Q: The target is the fucolectin tachylectin-4 pentraxin-1 domain-containing protein from Pinctada imbricata: MFETYYHTHLGNMSNLAYKKLTLQSSTFQNKRGRILSSDKAVDGINITNNEVHSCASTMEEARPYWYVDLGQEYCLKYVEIANRGDCCAQRLHDVEVTVAGHYKDFKKLCGFFKGPGTAGQIVVLNCPLKTKGRYVKIQIVDGIENFLTLCEVRVIGK

The starting design is a 66-residue minibinder: MTFEEQIEAIMEENKDNADKMIDALAALQAKFDAAGGPETYGEFLQLWLPKNGERFRRTLDRAAEQ

Here is the predicted structure of the unmutated complex.
């Protein structure tokens, strides 16, 4: 059903992160037992109200991160982040997006979002020309304890 | 072996090499999706990662430090 509208409007590029393997530095579980695991950022549902559909979220920690294994190397164009819309949007700030060819070798900068984010904001970070990688990491890097909450992440490339 | 058991075996067998561990999981993904069961590998991960994701991340990080 799905390659129809969503992917055909991207031309030769697609969302490389859809339902790919993801991990994050920690995982928040709310009082009702809902687990805001890393996979929630790549399930294709860009609802930003965390009470309606769970976002991915870390615990509060310094330099929280989330990453996706795209499964192979791709040419990366840009990354989209759907920010939380029901509260706490300002937590998204000082966000570094880096790219790696090997696990944890995140040396290539795709983009930086100073923030703070606004409710439900779709943050778009354009990678430098000819950026290639297999792994994409999103991290808050100011060193202050914070939650990283990602309602959807799209990695656009070919 | 179940797919969960295969993932656990991959983690143990490749605990010294994070890239090999990830490549073995990608191969398992291909097998899982080719088997044509009631759920895809991505859907399986949505069931498995909530309880196992932090442990798996720590395992990968440890393997990458070898």
């Amino acid at each position: 059903m799905f390659e129809t509208y969503y992917h055909t409007h991207l031309g030769n590029m697609s969302n490389l992160a859809y339902k790919k393997l993801t991990l994050q530095s920690s995982t928040f579980q709310n009082k009702r037992g809902r687990i805001l695991s890393s996979d929630k950022a790549v399930d294709g549902i860009n609802i930003t109200n965390n009470e309606v559909h769970s976002c991915a979220s870390t615990m509060e920690e310094a330099r929280p991160y989330w990453y996706v294994d795209l499964g192979q190397e791709y040419c990366l164009k840009y990354v989209e982040i759907a920010n939380r819309g029901d509260c706490c949007a300002q937590r998204l700030h000082d966000v570094e997006v880096t790219v790696a060819g090997h696990y944890k070798d995140f040396k290539k900068l795709c983009g930086f979002f100073k923030g703070p984010g606004t409710a439900g904001q779709i943050v778009v970070l354009n990678c430098p020309l000819k950026t290639k990688g297999r792994y994409v990491k999103i991290q808050i890097v100011d060193g202050i304890e914070n939650f990283l909450t990602l309602c959807e992440v799209r990695v656009i490339g070919k | 072996m179940t797919f969960e058991e295969q993932i656990e075996a991959i983690m143990e067998e490749n605990k010294d090499n994070a890239d090999k561990m990830i490549d073995a999981l990608a191969a398992l993904q291909a097998k899982f999706d080719a088997a044509g069961g009631p759920e895809t590998y991505g859907e399986f991960l949505q069931l498995w990662l909530p309880k196992n994701g932090e442990r798996f991340r720590r395992t990968l990080d440890r393997a990458a430090e070898q």

How does it sit on the target?

A: Every structure and outcome here is a computed prediction, unchecked by experiment. The binder docks through helices 2 and 3. Its A18, I22, L60 and A64 gather around target Y103, while L45 and F56 cover target L21. Binder D19 hydrogen-bonds to target H102, and binder D23 and D61 form salt bridges with target R134 and K104, respectively.

Q: Take the best design so far as the parent sequence for each mutant. With E43→W, would the complex be more or less stable?

A: Far less stable, as predicted. E43, on helix 3, only grazes target K19, yet with tryptophan the binder has no reliable placement. That faint contact explains little; added bulk or lost charge may be responsible.

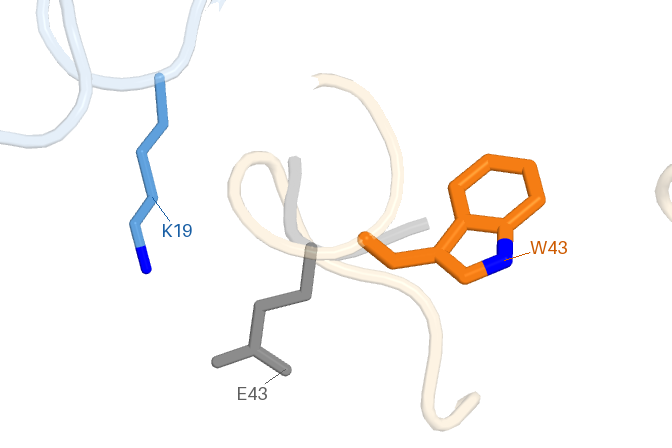
E43→W near target K19, with the old side chain gray, the new one orange and target residues blue. Here and below, any dashes link polar atoms that lie close in one sampled model; some don't hold up in repeat predictions, and the text doesn't count them.

Q: Is complex formation favoured or disfavoured by D61→F?

A: Strongly disfavoured, in the prediction. D61, late in helix 3, hydrogen-bonds to target Y103 and pairs with target K104. Phenylalanine can do neither, and no convincing complex emerges.

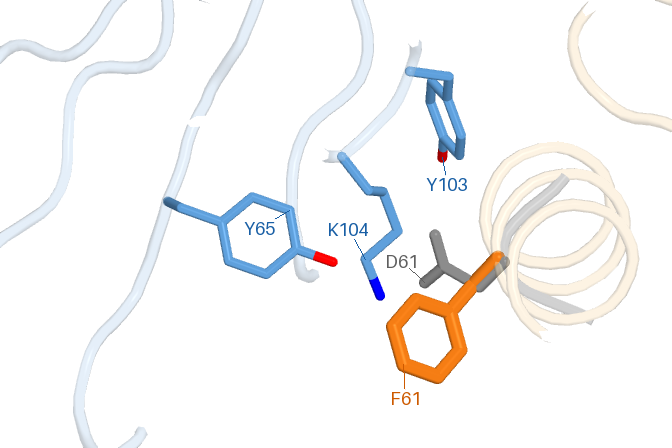
D61→F beside target Y65, Y103 and K104.

Q: What does D61→Y do to binding strength?

A: Predicted strength falls sharply, and the docking is again uncertain. Tyrosine offers a hydroxyl but is bulky and uncharged, suggesting that a small acid better suits the spot beside target K104.

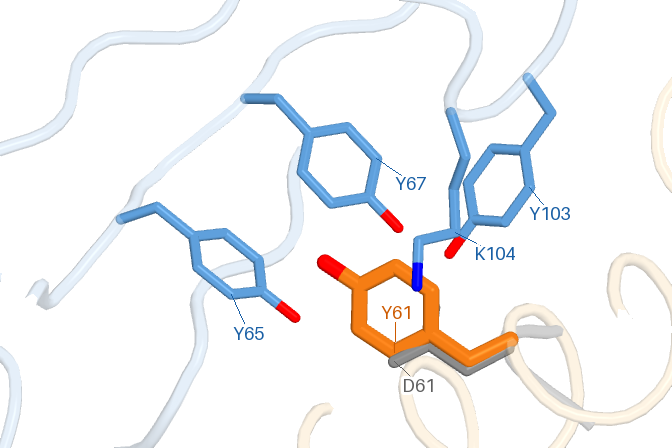
D61→Y with target Y65, Y67, Y103 and K104.

Q: How does I22→R affect the bound state?

A: The modelled bound state is greatly destabilised. I22, on helix 2, nestles against target Y103 and Y135. Arginine leaves no dependable pose, plausibly because it brings a long, charged chain into a nonpolar contact near target R134.

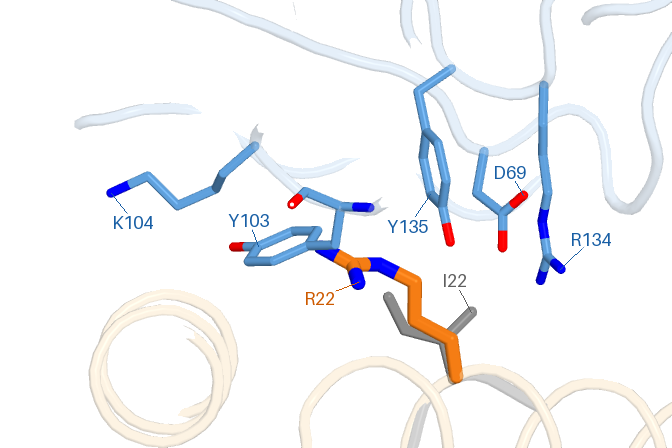
I22→R among target D69, Y103, R134 and Y135.

Q: Would D19→V hurt the binder's grip?

A: Yes, it is expected to weaken binding severely. D19, on helix 2, hydrogen-bonds to target H102 and the backbone of target Y103. Valine's side chain cannot replace those bonds, and the mutant finds no clear placement.

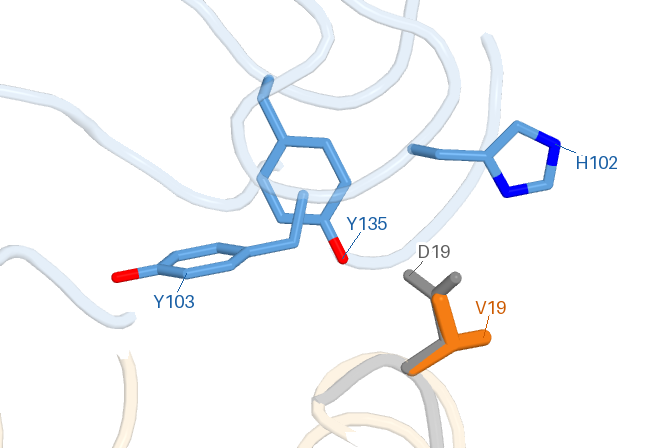
D19→V beside target H102, Y103 and Y135.

Q: If Q6→E, G53→Q and R57→F go in together, is the complex more or less stable?

A: More stable, by prediction, and all three enter the parent sequence. Position 6, on helix 1, has no steady target contact either way. On helix 3, G53 grazes target L23, whereas Q53 grazes target S25. F57 gives up arginine's hydrogen bonds to the target backbone at Q24 and S25 for glancing contacts. The binder shifts, bringing its A26 and Q29 onto target L21 and its T40 into a hydrogen bond with target D39. This mutant alone cannot show which swap helps.

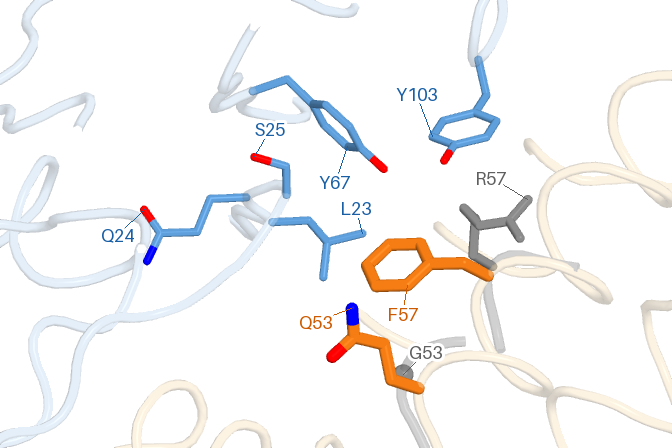
R57→F and G53→Q with target L23, Q24, S25, Y67 and Y103.

Q: Does the reverse swap F57→R favour or disfavour complex formation?

A: It is predicted to favour it, so arginine is carried forward with E6 and Q53. In a shifted pose, R57 rests on target L23 and hydrogen-bonds to target Y65 and the backbone of target Q24. These bonds, impossible for phenylalanine's ring, probably outweigh the nearby positive charge of target K104.

Before that swap enters the parent sequence, though, comes a comparison at position 19, made while F57 is still in place.

Q: Then is formation favoured or disfavoured by D19→Q in that background?

A: Heavily disfavoured, as computed. D19 there hydrogen-bonds to target H102, Y135 and the Y103 backbone, while glutamine yields no trustworthy pose. With valine also failing, aspartate's short reach and charge seem to matter more than polarity alone.

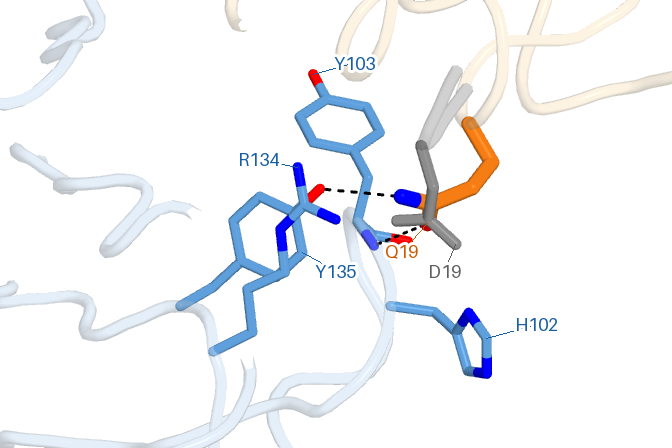
D19→Q near target H102, Y103, R134 and Y135.

Q: Returning to F57→R, what happens to binding strength and the wider interface?

A: Predicted strength increases. Binder I22 and L45 settle onto target L21, and binder Q53 onto target L23, while binder A26 leaves target L21. Binder D23 also moves away from the like charge of target D69.

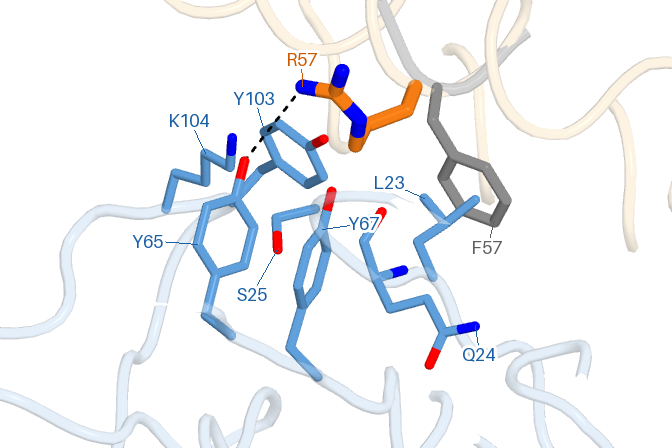
F57→R with target L23, Q24, Y65 and K104.

Q: How would you characterise the effect of E6→Q on the bound state?

A: It is greatly destabilised in the prediction. Neither residue steadily touches the target, yet binder L45 leaves target L21 and binder R57 loses its backbone bond to target Q24. This isolates E6 as valuable, perhaps through charge or the binder's own fold; direct contacts do not explain it.

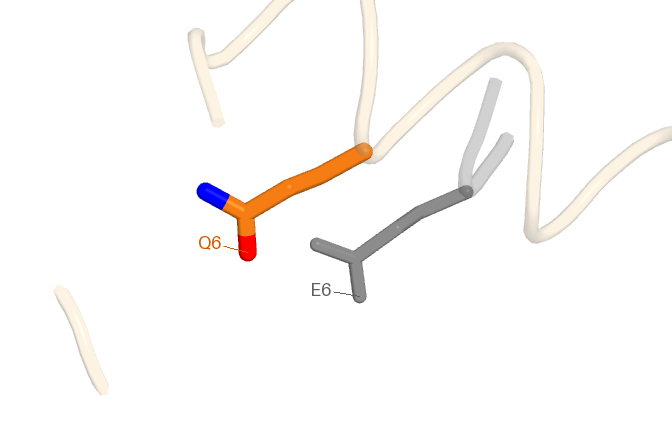
E6→Q, with no target residue close enough to draw.

Q: Would Q53→M hurt the grip?

A: Yes, predicted binding is much weaker. Q53 lies against target L23 and hydrogen-bonds to target T27 and S38. Methionine has similar length but no amide, which may be why the docking becomes unreliable.

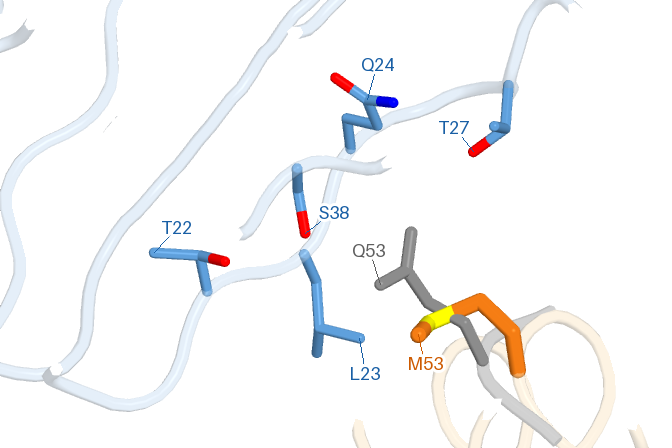
Q53→M near target L23, T27 and S38.

Q: Would the complex be more or less stable with R57→V?

A: Less stable, as modelled. Valine only brushes target Y65, giving up arginine's hydrogen bonds and its contact with target L23. The binder shifts, and its Q53 loses target L23 and S38. Together with the phenylalanine result, this suggests a need for both reach and hydrogen-bond donors.

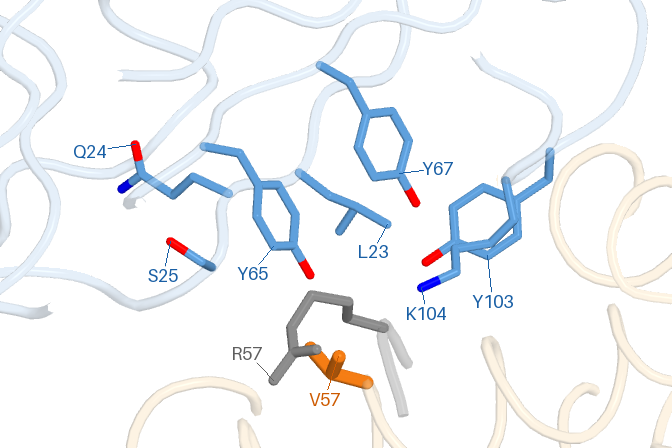
R57→V with target L23, Q24, S25 and Y65.

Q: Is complex formation favoured or disfavoured by F44→M?

A: Strongly disfavoured, by prediction. F44, on helix 3, just reaches target L21, and methionine makes no steady contact. Binder D19, I22 and Q53 each lose some packing, so the ring may support the interface indirectly.

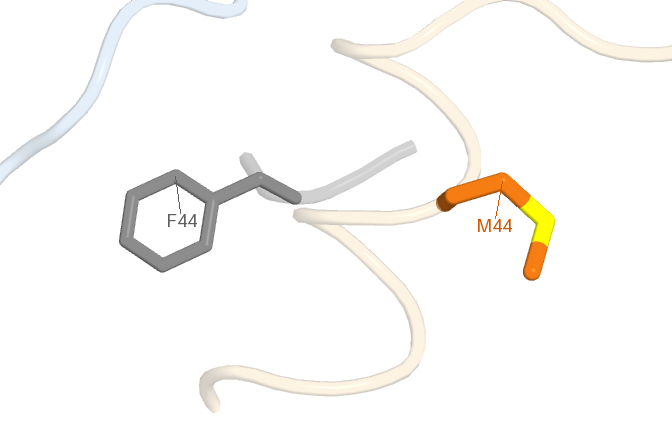
F44→M, with no target residue near enough to show.

Q: What is the impact of P50→Q on binding strength?

A: Computed strength increases, and Q50 joins the parent sequence. P50 has no steady target contact at this stage, and glutamine only skims target T27. Removing proline may let helix 3 settle differently. The pose shifts, with binder D19's backbone bonding to target R134 and binder A26 meeting target L21 as binder I22 and L45 leave it.

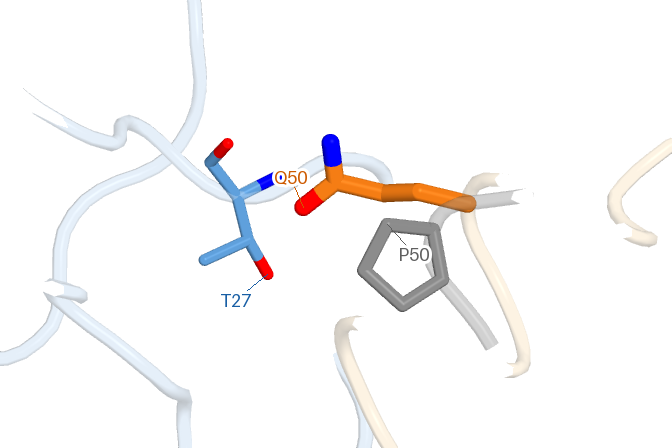
P50→Q beside target T27.

Q: What does A26→M do to the bound state?

A: It is predicted to destabilise it. Both side chains, on helix 2, touch target L21, but methionine shifts the binder, whose D19, T40 and E43 lose contacts with target R134, D39 and I35, respectively. Space here seems limited.

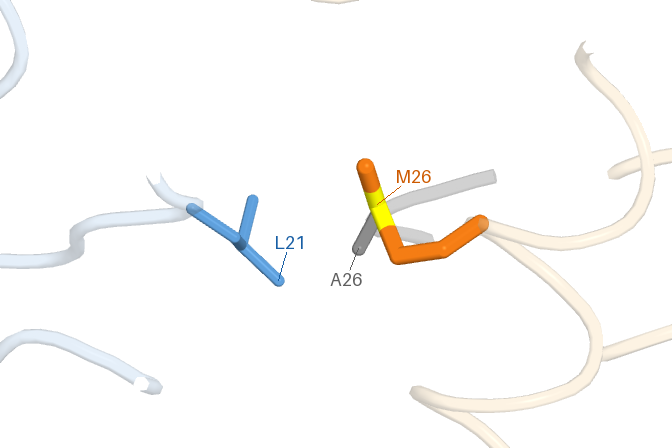
A26→M against target L21.

Q: Would L47→I hurt the grip?

A: No, predicted binding holds about steady, and the parent sequence keeps leucine. Either side chain, on helix 3, leans on target I35, so this greasy contact apparently tolerates different branching.

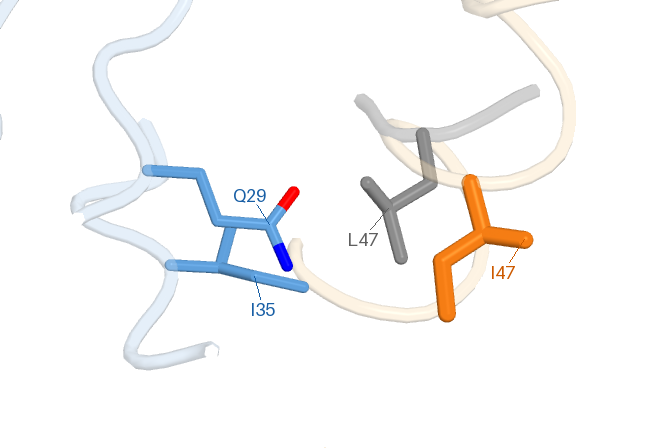
L47→I near target Q29 and I35.

Q: With A26→V, is the complex more or less stable?

A: Much less stable, as computed. Valine still meets target L21, but the contacts lost with methionine disappear here too. Both results suggest that alanine's small size lets the surfaces fit closely; valine also suits helices less well.

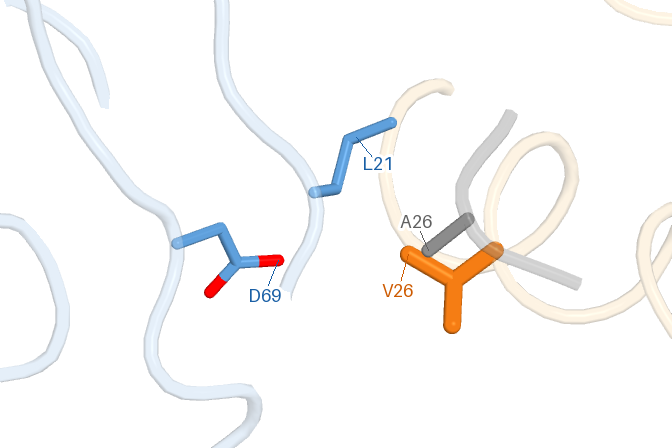
A26→V with target L21 and D69.

Q: Does E43→G favour or disfavour complex formation?

A: It is expected to disfavour it strongly. E43 now lies against target I35 and forms a salt bridge with target K40. Glycine loses both, merely grazes target D39, and may loosen the helix.

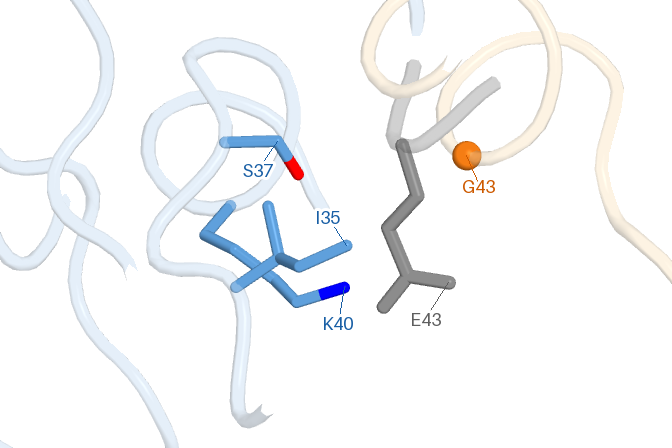
E43→G near target I35, S37 and K40.

Q: How does binding strength respond to Q53→L?

A: Predicted strength drops steeply. Q53 now hydrogen-bonds to the backbone of target S25, while leucine gives no credible pose. As with methionine, a nonpolar chain seems a poor substitute for the amide.

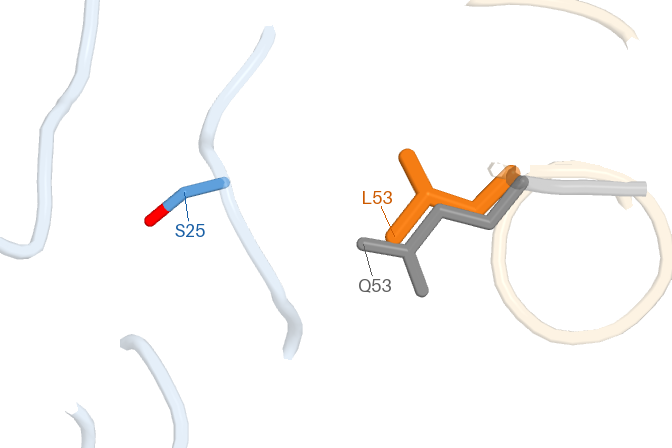
Q53→L beside target S25.

Q: How would you describe the bound state with Y41→F?

A: Stabilised, in the prediction, and F41 is carried forward. At the start of helix 3, tyrosine hardly reaches target L21, whereas phenylalanine sits against it, plausibly because losing the hydroxyl suits that nonpolar surface. Binder Q29 also gains contacts with target L21 and the K19 backbone, although binder D61 loses its hydrogen bond to target Y103.

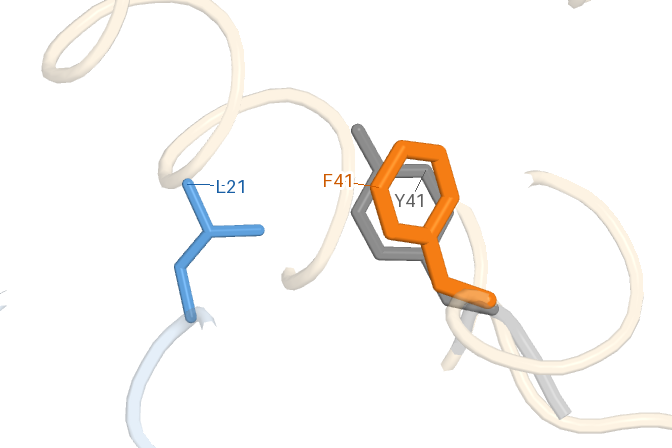
Y41→F against target L21.

Q: Which design ranks best overall?

A: The one carrying Q6→E, Y41→F, P50→Q and G53→Q, predicted to be far better than the start, with a confidently modelled interface: MTFEEEIEAIMEENKDNADKMIDALAALQAKFDAAGGPETFGEFLQLWLQKNQERFRRTLDRAAEQ

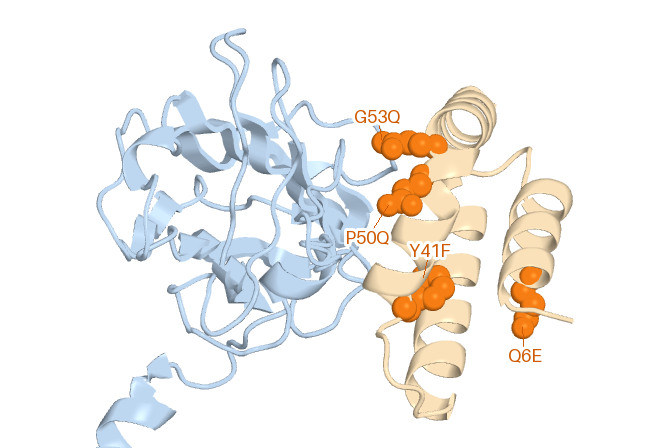
The final complex, with the target pale blue, the binder pale orange and side chains that differ from the start as orange spheres.

Q: What does this target want from a binder?

A: The predictions favour nonpolar patches edged by specific polar contacts. Binder A18, I22, L60 and A64 surround target Y103, a small A26 and an aromatic F41 cover target L21, and leucine or isoleucine at binder position 47 meets target I35.

They also favour acids at binder positions 19, 43 and 61, facing target H102, K40 and K104, and hydrogen bonds from binder Q53 and R57 to the target backbone around S25. Binder E6 and F44 are preferred despite little or no direct contact, as is glutamine over proline at 50.

They argue against replacing those acids, enlarging A26, putting arginine at 22, or making 53 or 57 nonpolar.